Nanobody substitutions against a DUF1642 domain-containing protein

The target is a DUF1642 domain-containing protein from the Terrabacteria group.

Target sequence: MSSKYDDLIRFIPAIKDDNFGKWIVDHENNGTLEHPIQFPFVNYSACVRELEHAIYKFDENNPDMGIHNYGDILEKNGIKWETRSMEAADVSKLDDVAIVALLLAAVRAERFCDGALMSFLESGAVLRWLERLQEIAEQ

Starting nanobody, numbered sequentially rather than by an antibody scheme: QLQLVESGGGLVQAGGSLRLSCTASGSTLYSGWFRQGPGKEREFVAYIINRDGITYYADSVKGRFTISRDNAKNTLYLQMNSLKSEDTAVYYCAAMGFGDGRGQIVWGKGTRVTVSS

All structures and binding outcomes here are computed predictions, and none has been measured.

The first mutant has alanine in place of the binder's Tyr30, isoleucine in place of Tyr56 and leucine in place of Gly103. Tyr30 rests against target Trp23, Phe39 and Pro40, Tyr56 meets target Val25, and Gly103 shares a backbone hydrogen bond with target Phe112. All told, this variant is predicted to bind far more weakly than the parent sequence, the best design so far. It has no reliable bound structure, so the cause is unclear.

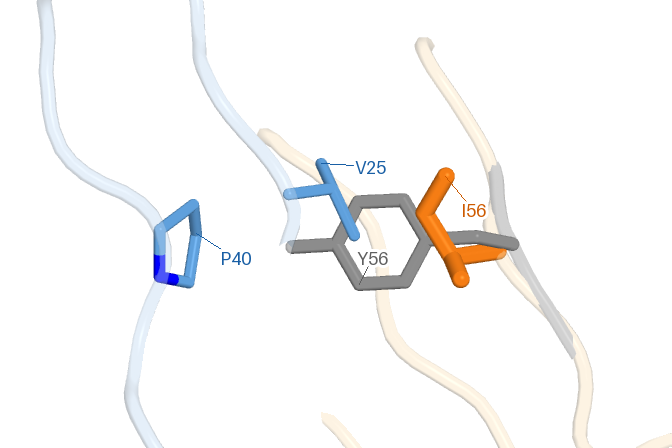
Isoleucine in place of Tyr56, overlaid on the parent's pose near target Val25 and Pro40, with the old side chain gray, the new one orange and target residues blue. Dashes in these pictures mark polar contacts in a single prediction; only those that persist from model to model count as bonds in the text.

Next comes isoleucine in place of Leu29, which touches target Gly115, Ala116 and Ser119. The bottom line is improved predicted binding, and this becomes the parent sequence. Ile29 trades Ser119 for target Thr83 and Cys113. Binder Ser27 gains hydrogen bonds to target Glu82 and Arg84, while binder Gly101 and Gly103 lose their backbone bonds to the target. Branching nearer the backbone may seat this loop better.

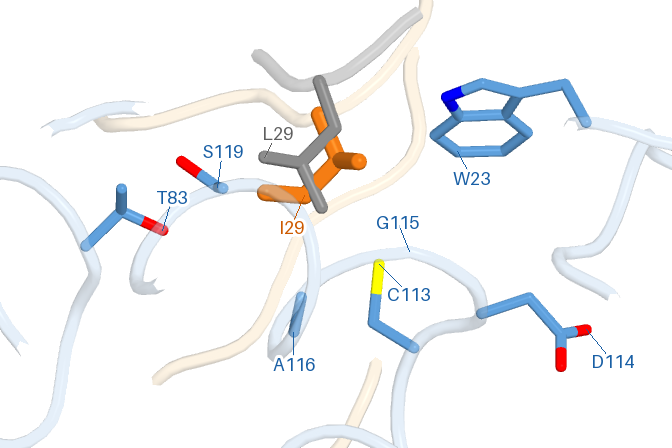
Isoleucine in place of Leu29, near target Thr83, Cys113, Gly115, Ala116 and Ser119.

Another mutant puts leucine in place of Tyr30, aspartate in place of Gly97 and leucine in place of Gly101. Tyr30 lies on target Trp23, Phe39 and Pro40, while Gly97 grazes target Cys113 and Gly101 grazes target Trp81 and Phe112. When these substitutions are applied, binding is expected to weaken sharply. The binder cannot be placed with confidence, and no single change can be blamed.

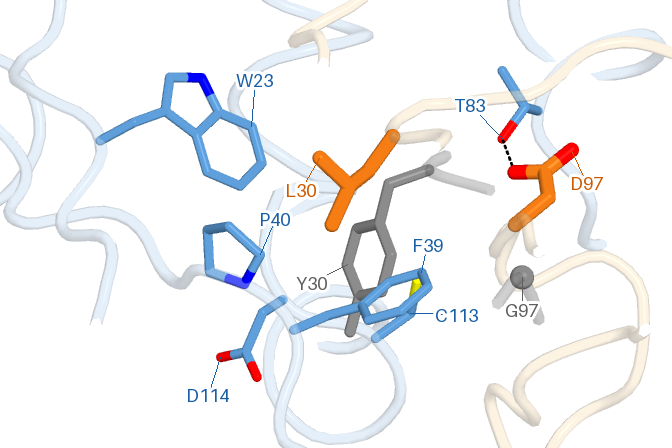
Leucine in place of Tyr30 and aspartate in place of Gly97, with target Trp23, Phe39, Pro40 and Cys113.

Serine in place of Asp52 comes with alanine in place of Gly99 and leucine in place of Ile105. Asp52 hydrogen-bonds to target Trp23 and lies near target Glu122, Gly99 skims target Trp81, and Ile105 contacts target Phe39. Following these substitutions, the nanobody is predicted to bind more strongly, and all three enter the parent sequence. Ser52 only brushes Glu122, Ala99 skims target Trp81 and Glu82, and Leu105 stays on Phe39. Binder Phe98 gains a backbone hydrogen bond to target Thr83, though binder Ser27 loses its recently gained bonds. Removing a negative charge beside Glu122 plausibly helps, but that change is not tested alone.

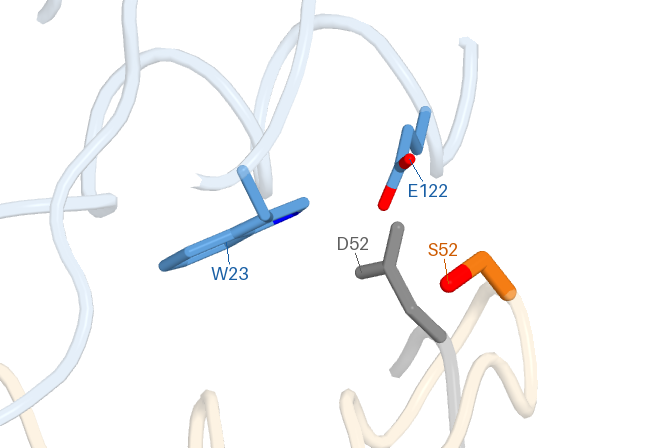
Serine in place of Asp52, with target Trp23 and Glu122.

Arginine in place of Tyr30 changes the side chain lying against target Trp23, Phe39 and Pro40. When introduced into this binder, it severely impairs predicted binding. Arg30 still meets Phe39 and hydrogen-bonds to the backbone of target Pro40 and Asp114. These polar contacts apparently cannot make up for a ring packed against Trp23 and Pro40.

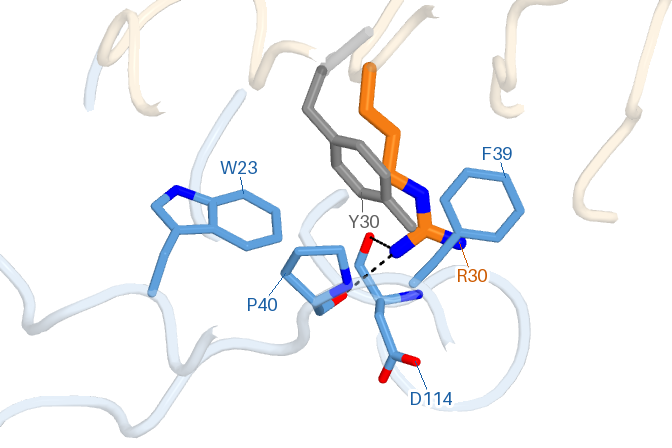
Arginine in place of Tyr30, with target Trp23, Phe39, Pro40 and Asp114.

Serine in place of Gly103 adds a side chain to a residue that, in this parent, again bonds to the backbone of target Phe112. This variant loses predicted affinity. Ser103 touches target Cys113, but the hydrogen bond is gone, perhaps because a side chain holds the backbones apart.

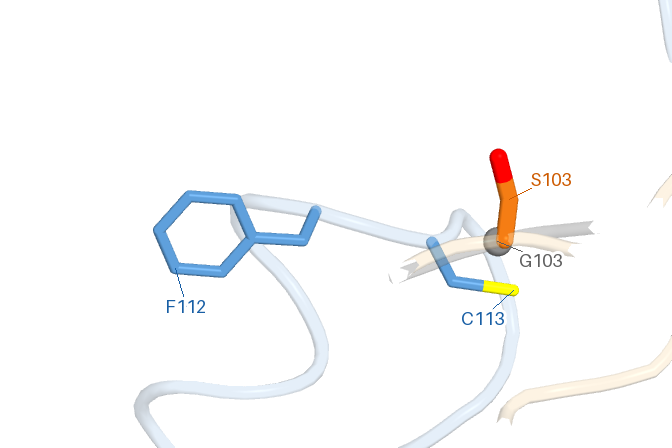
Serine in place of Gly103, beside target Phe112 and Cys113.

The next mutant has phenylalanine in place of Ile49, which contacts target Trp23. All told, it binds far more strongly in the prediction and becomes the parent sequence. Phe49 spans target Trp23, Val25 and Pro40, although binder Tyr30 and Tyr47 lose contact with target Phe39. The broad ring probably covers this hydrophobic patch more fully.

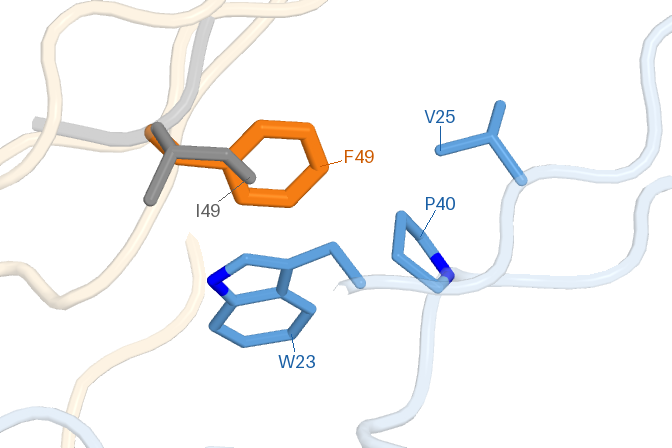
Phenylalanine in place of Ile49, with target Trp23, Val25 and Pro40.

Arginine in place of both Tyr30 and Phe98 is combined with tryptophan in place of Arg102. Tyr30 meets target Trp23 and Pro40, Phe98 sits among target Trp81, Glu82, Thr83, Ala109, Cys113 and Ala116, and Arg102 hardly reaches target Phe112. The bottom line is much poorer predicted binding. No dependable complex emerges, though putting charges where two rings were packed is a plausible cause.

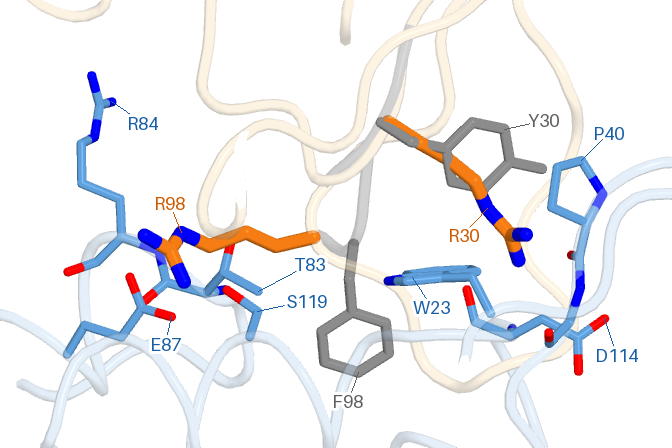
Arginine in place of Phe98 and Tyr30, overlaid on the parent's pose near target Trp23, Pro40, Thr83 and Asp114.

Valine in place of Phe98 alters only the residue nestled between target Trp81 to Thr83 and Ala109, Cys113 and Ala116. When it is applied, the hold on the target is expected to weaken greatly. The bound position is uncertain, but valine is probably too short to fill this pocket, even though it is hydrophobic.

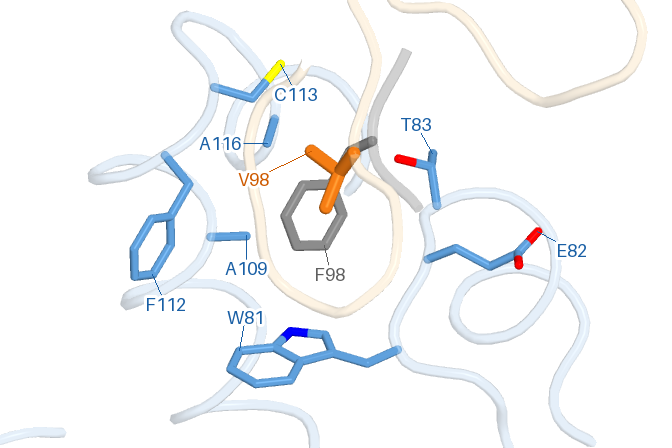
Valine in place of Phe98, with target Trp81, Thr83, Ala109, Cys113 and Ala116.

Leucine in place of Tyr30, tyrosine in place of Phe49 and arginine in place of Phe98 are tried together. The first two parent residues share target Trp23 and Pro40, and Phe98 fills the pocket by target Trp81. Following these substitutions, the nanobody is modelled as binding far more weakly. There is no trustworthy structure from which to separate their effects.

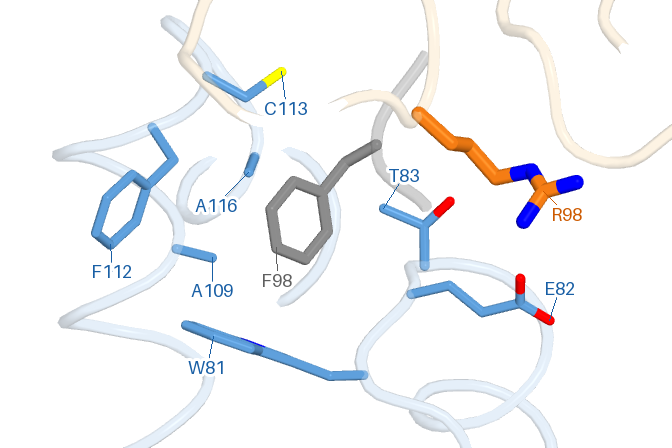
Arginine in place of Phe98, overlaid on the parent's pose among target Trp81, Glu82, Ala109 and Cys113.

Glycine in place of Ile29 changes a residue now touching target Trp23, Thr83, Gly115 and Ala116. Introduced into this binder, it greatly impairs predicted binding. Gly29 only grazes Trp23, and binder Phe98 no longer packs against Thr83. The isoleucine likely both fills space and supports the neighboring loop.

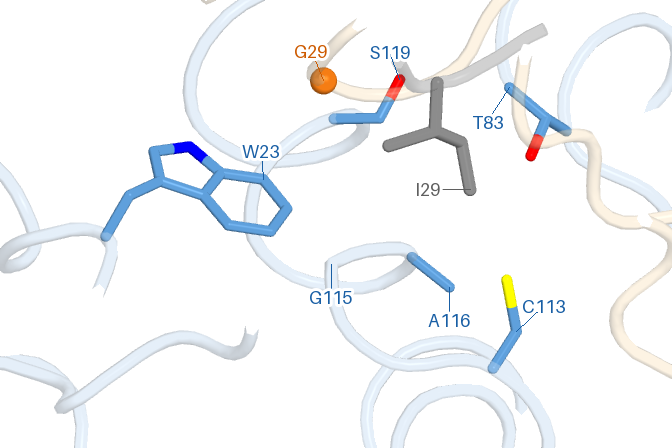
Glycine in place of Ile29, with target Trp23, Thr83, Gly115 and Ala116.

Another mutant has lysine in place of Tyr47, which leans on target Val25 and Pro40. This variant suffers a large loss of predicted affinity. Lys47 scarcely reaches either residue, and other contacts lapse, including that of binder Phe34 with target Ile37. A flexible, charged chain seems a poor match for this nonpolar surface.

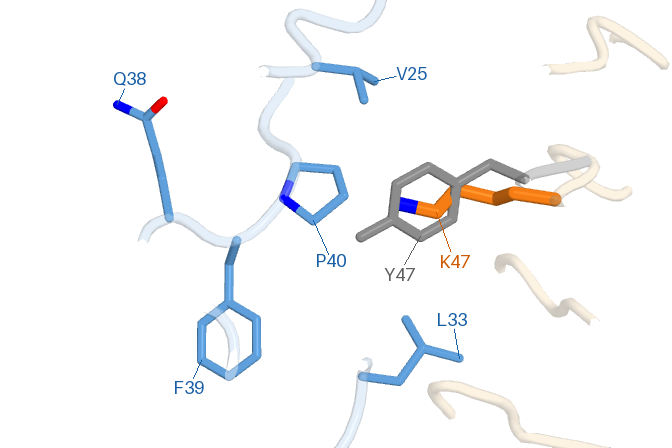
Lysine in place of Tyr47, with target Val25, Phe39 and Pro40.

Tyrosine in place of Phe49, now alone, adds a hydroxyl to the ring covering target Trp23, Val25 and Pro40. All told, the variant is predicted to bind much more weakly. Tyr49 retains Trp23 and Pro40 but loses Val25. The hydroxyl may shift the ring or be costly to bury without a partner.

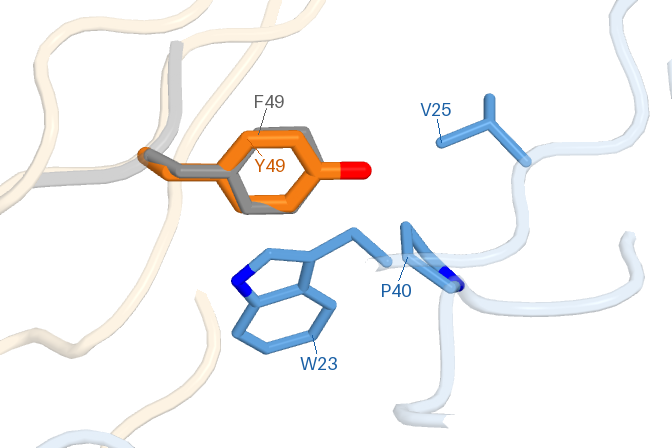
Tyrosine in place of Phe49, with target Trp23, Val25 and Pro40.

Isoleucine in place of Gly103 returns to the residue bonded to the backbone of target Phe112. The bottom line is far poorer computed binding. Like serine, Ile103 trades that bond for contact with target Cys113, and binder Asp100 also loses its backbone bond to target Trp81. The bulkier side chain probably displaces more of the loop.

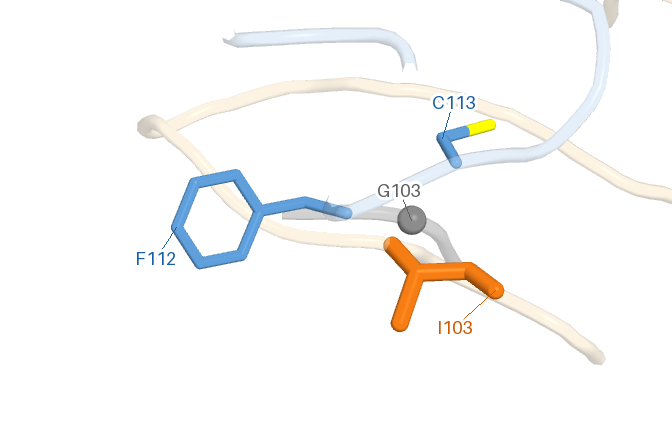
Isoleucine in place of Gly103, beside target Phe112 and Cys113.

Next is threonine in place of Gly97, which lightly touches target Cys113. When this substitution is applied, binding is expected to weaken. Thr97 only brushes target Thr83 and Cys113, while binder Asp100 loses its backbone bond to target Trp81 and approaches the like-charged target Glu82. The cost thus seems to come indirectly, from a shifted loop.

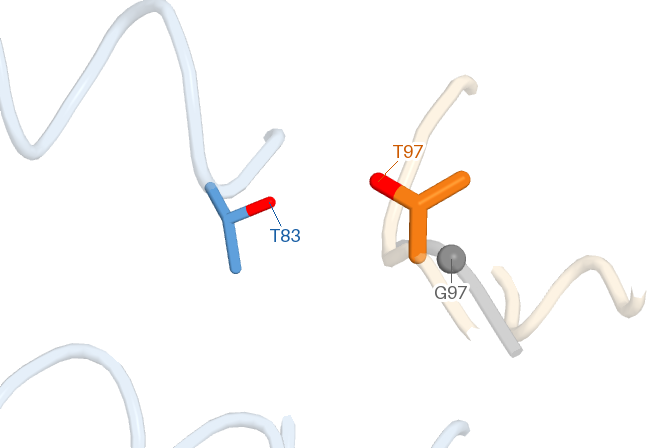
Threonine in place of Gly97, near target Thr83.

Leucine in place of Met96 changes a side chain resting on target Cys113. Following this substitution, the nanobody is predicted to bind about as strongly as before, and the parent sequence keeps methionine. Leu96 makes the same contact, suggesting that either hydrophobic residue serves.

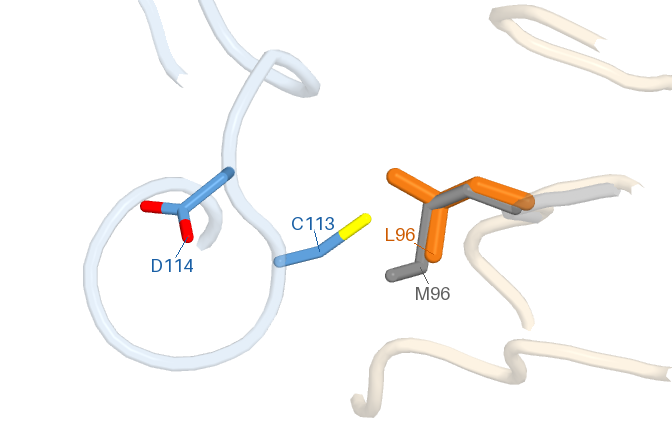
Leucine in place of Met96, with target Cys113 and Asp114.

Lysine in place of Arg51 alters a residue that forms a salt bridge with target Glu87 and lies against target Glu122 and Ser123. Introduced into this binder, it has essentially no effect on predicted binding and is not carried forward. Lys51 preserves these contacts, presumably because it too is long and positively charged.

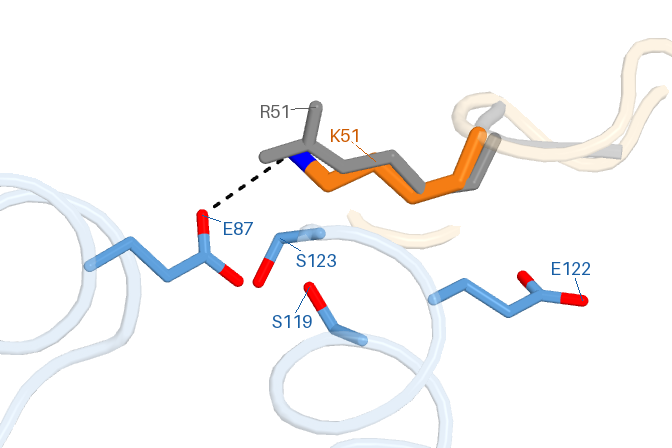
Lysine in place of Arg51, with target Glu87, Glu122 and Ser123.

The best design carries Ile29, Phe49, Ser52, Ala99 and Leu105. Its interface is modelled confidently, and it is predicted to bind far better than the starting nanobody.

Final sequence: QLQLVESGGGLVQAGGSLRLSCTASGSTIYSGWFRQGPGKEREFVAYIFNRSGITYYADSVKGRFTISRDNAKNTLYLQMNSLKSEDTAVYYCAAMGFADGRGQLVWGKGTRVTVSS

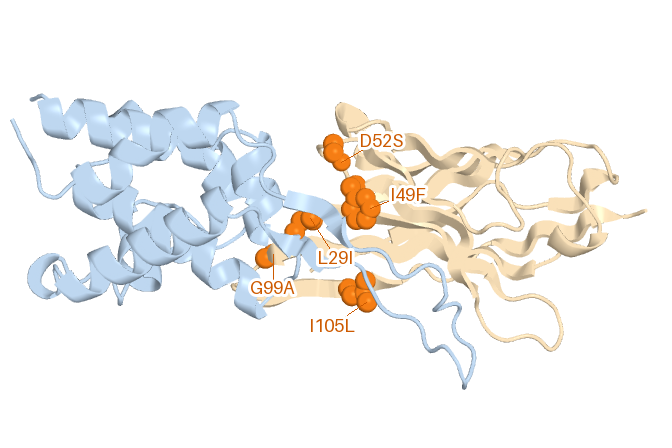
The whole final complex, with the target pale blue, the binder pale orange and side chains that differ from the start as orange spheres.

The predictions favor aromatic cover over the target's Trp23, Val25 and Pro40, supplied by binder Tyr30, Tyr47 and Phe49. They also favor binder Phe98 in the pocket lined by target Trp81, Ala109, Cys113 and Ala116, with a branched hydrophobic isoleucine nearby at binder position 29. Binder position 96 accepts methionine or leucine, and position 51 accepts arginine or lysine opposite target Glu87. A neutral residue at binder position 52, near target Glu122, may help, though the evidence comes only from a combined mutant.

On the binder, the predictions argue against charged replacements for Tyr30 or Tyr47, a hydroxyl on Phe49, and shrinking Ile29 or Phe98. They also favor keeping glycine at 97 and 103, where added side chains appear to disturb the loop's backbone hydrogen bonds to target Trp81 or Phe112.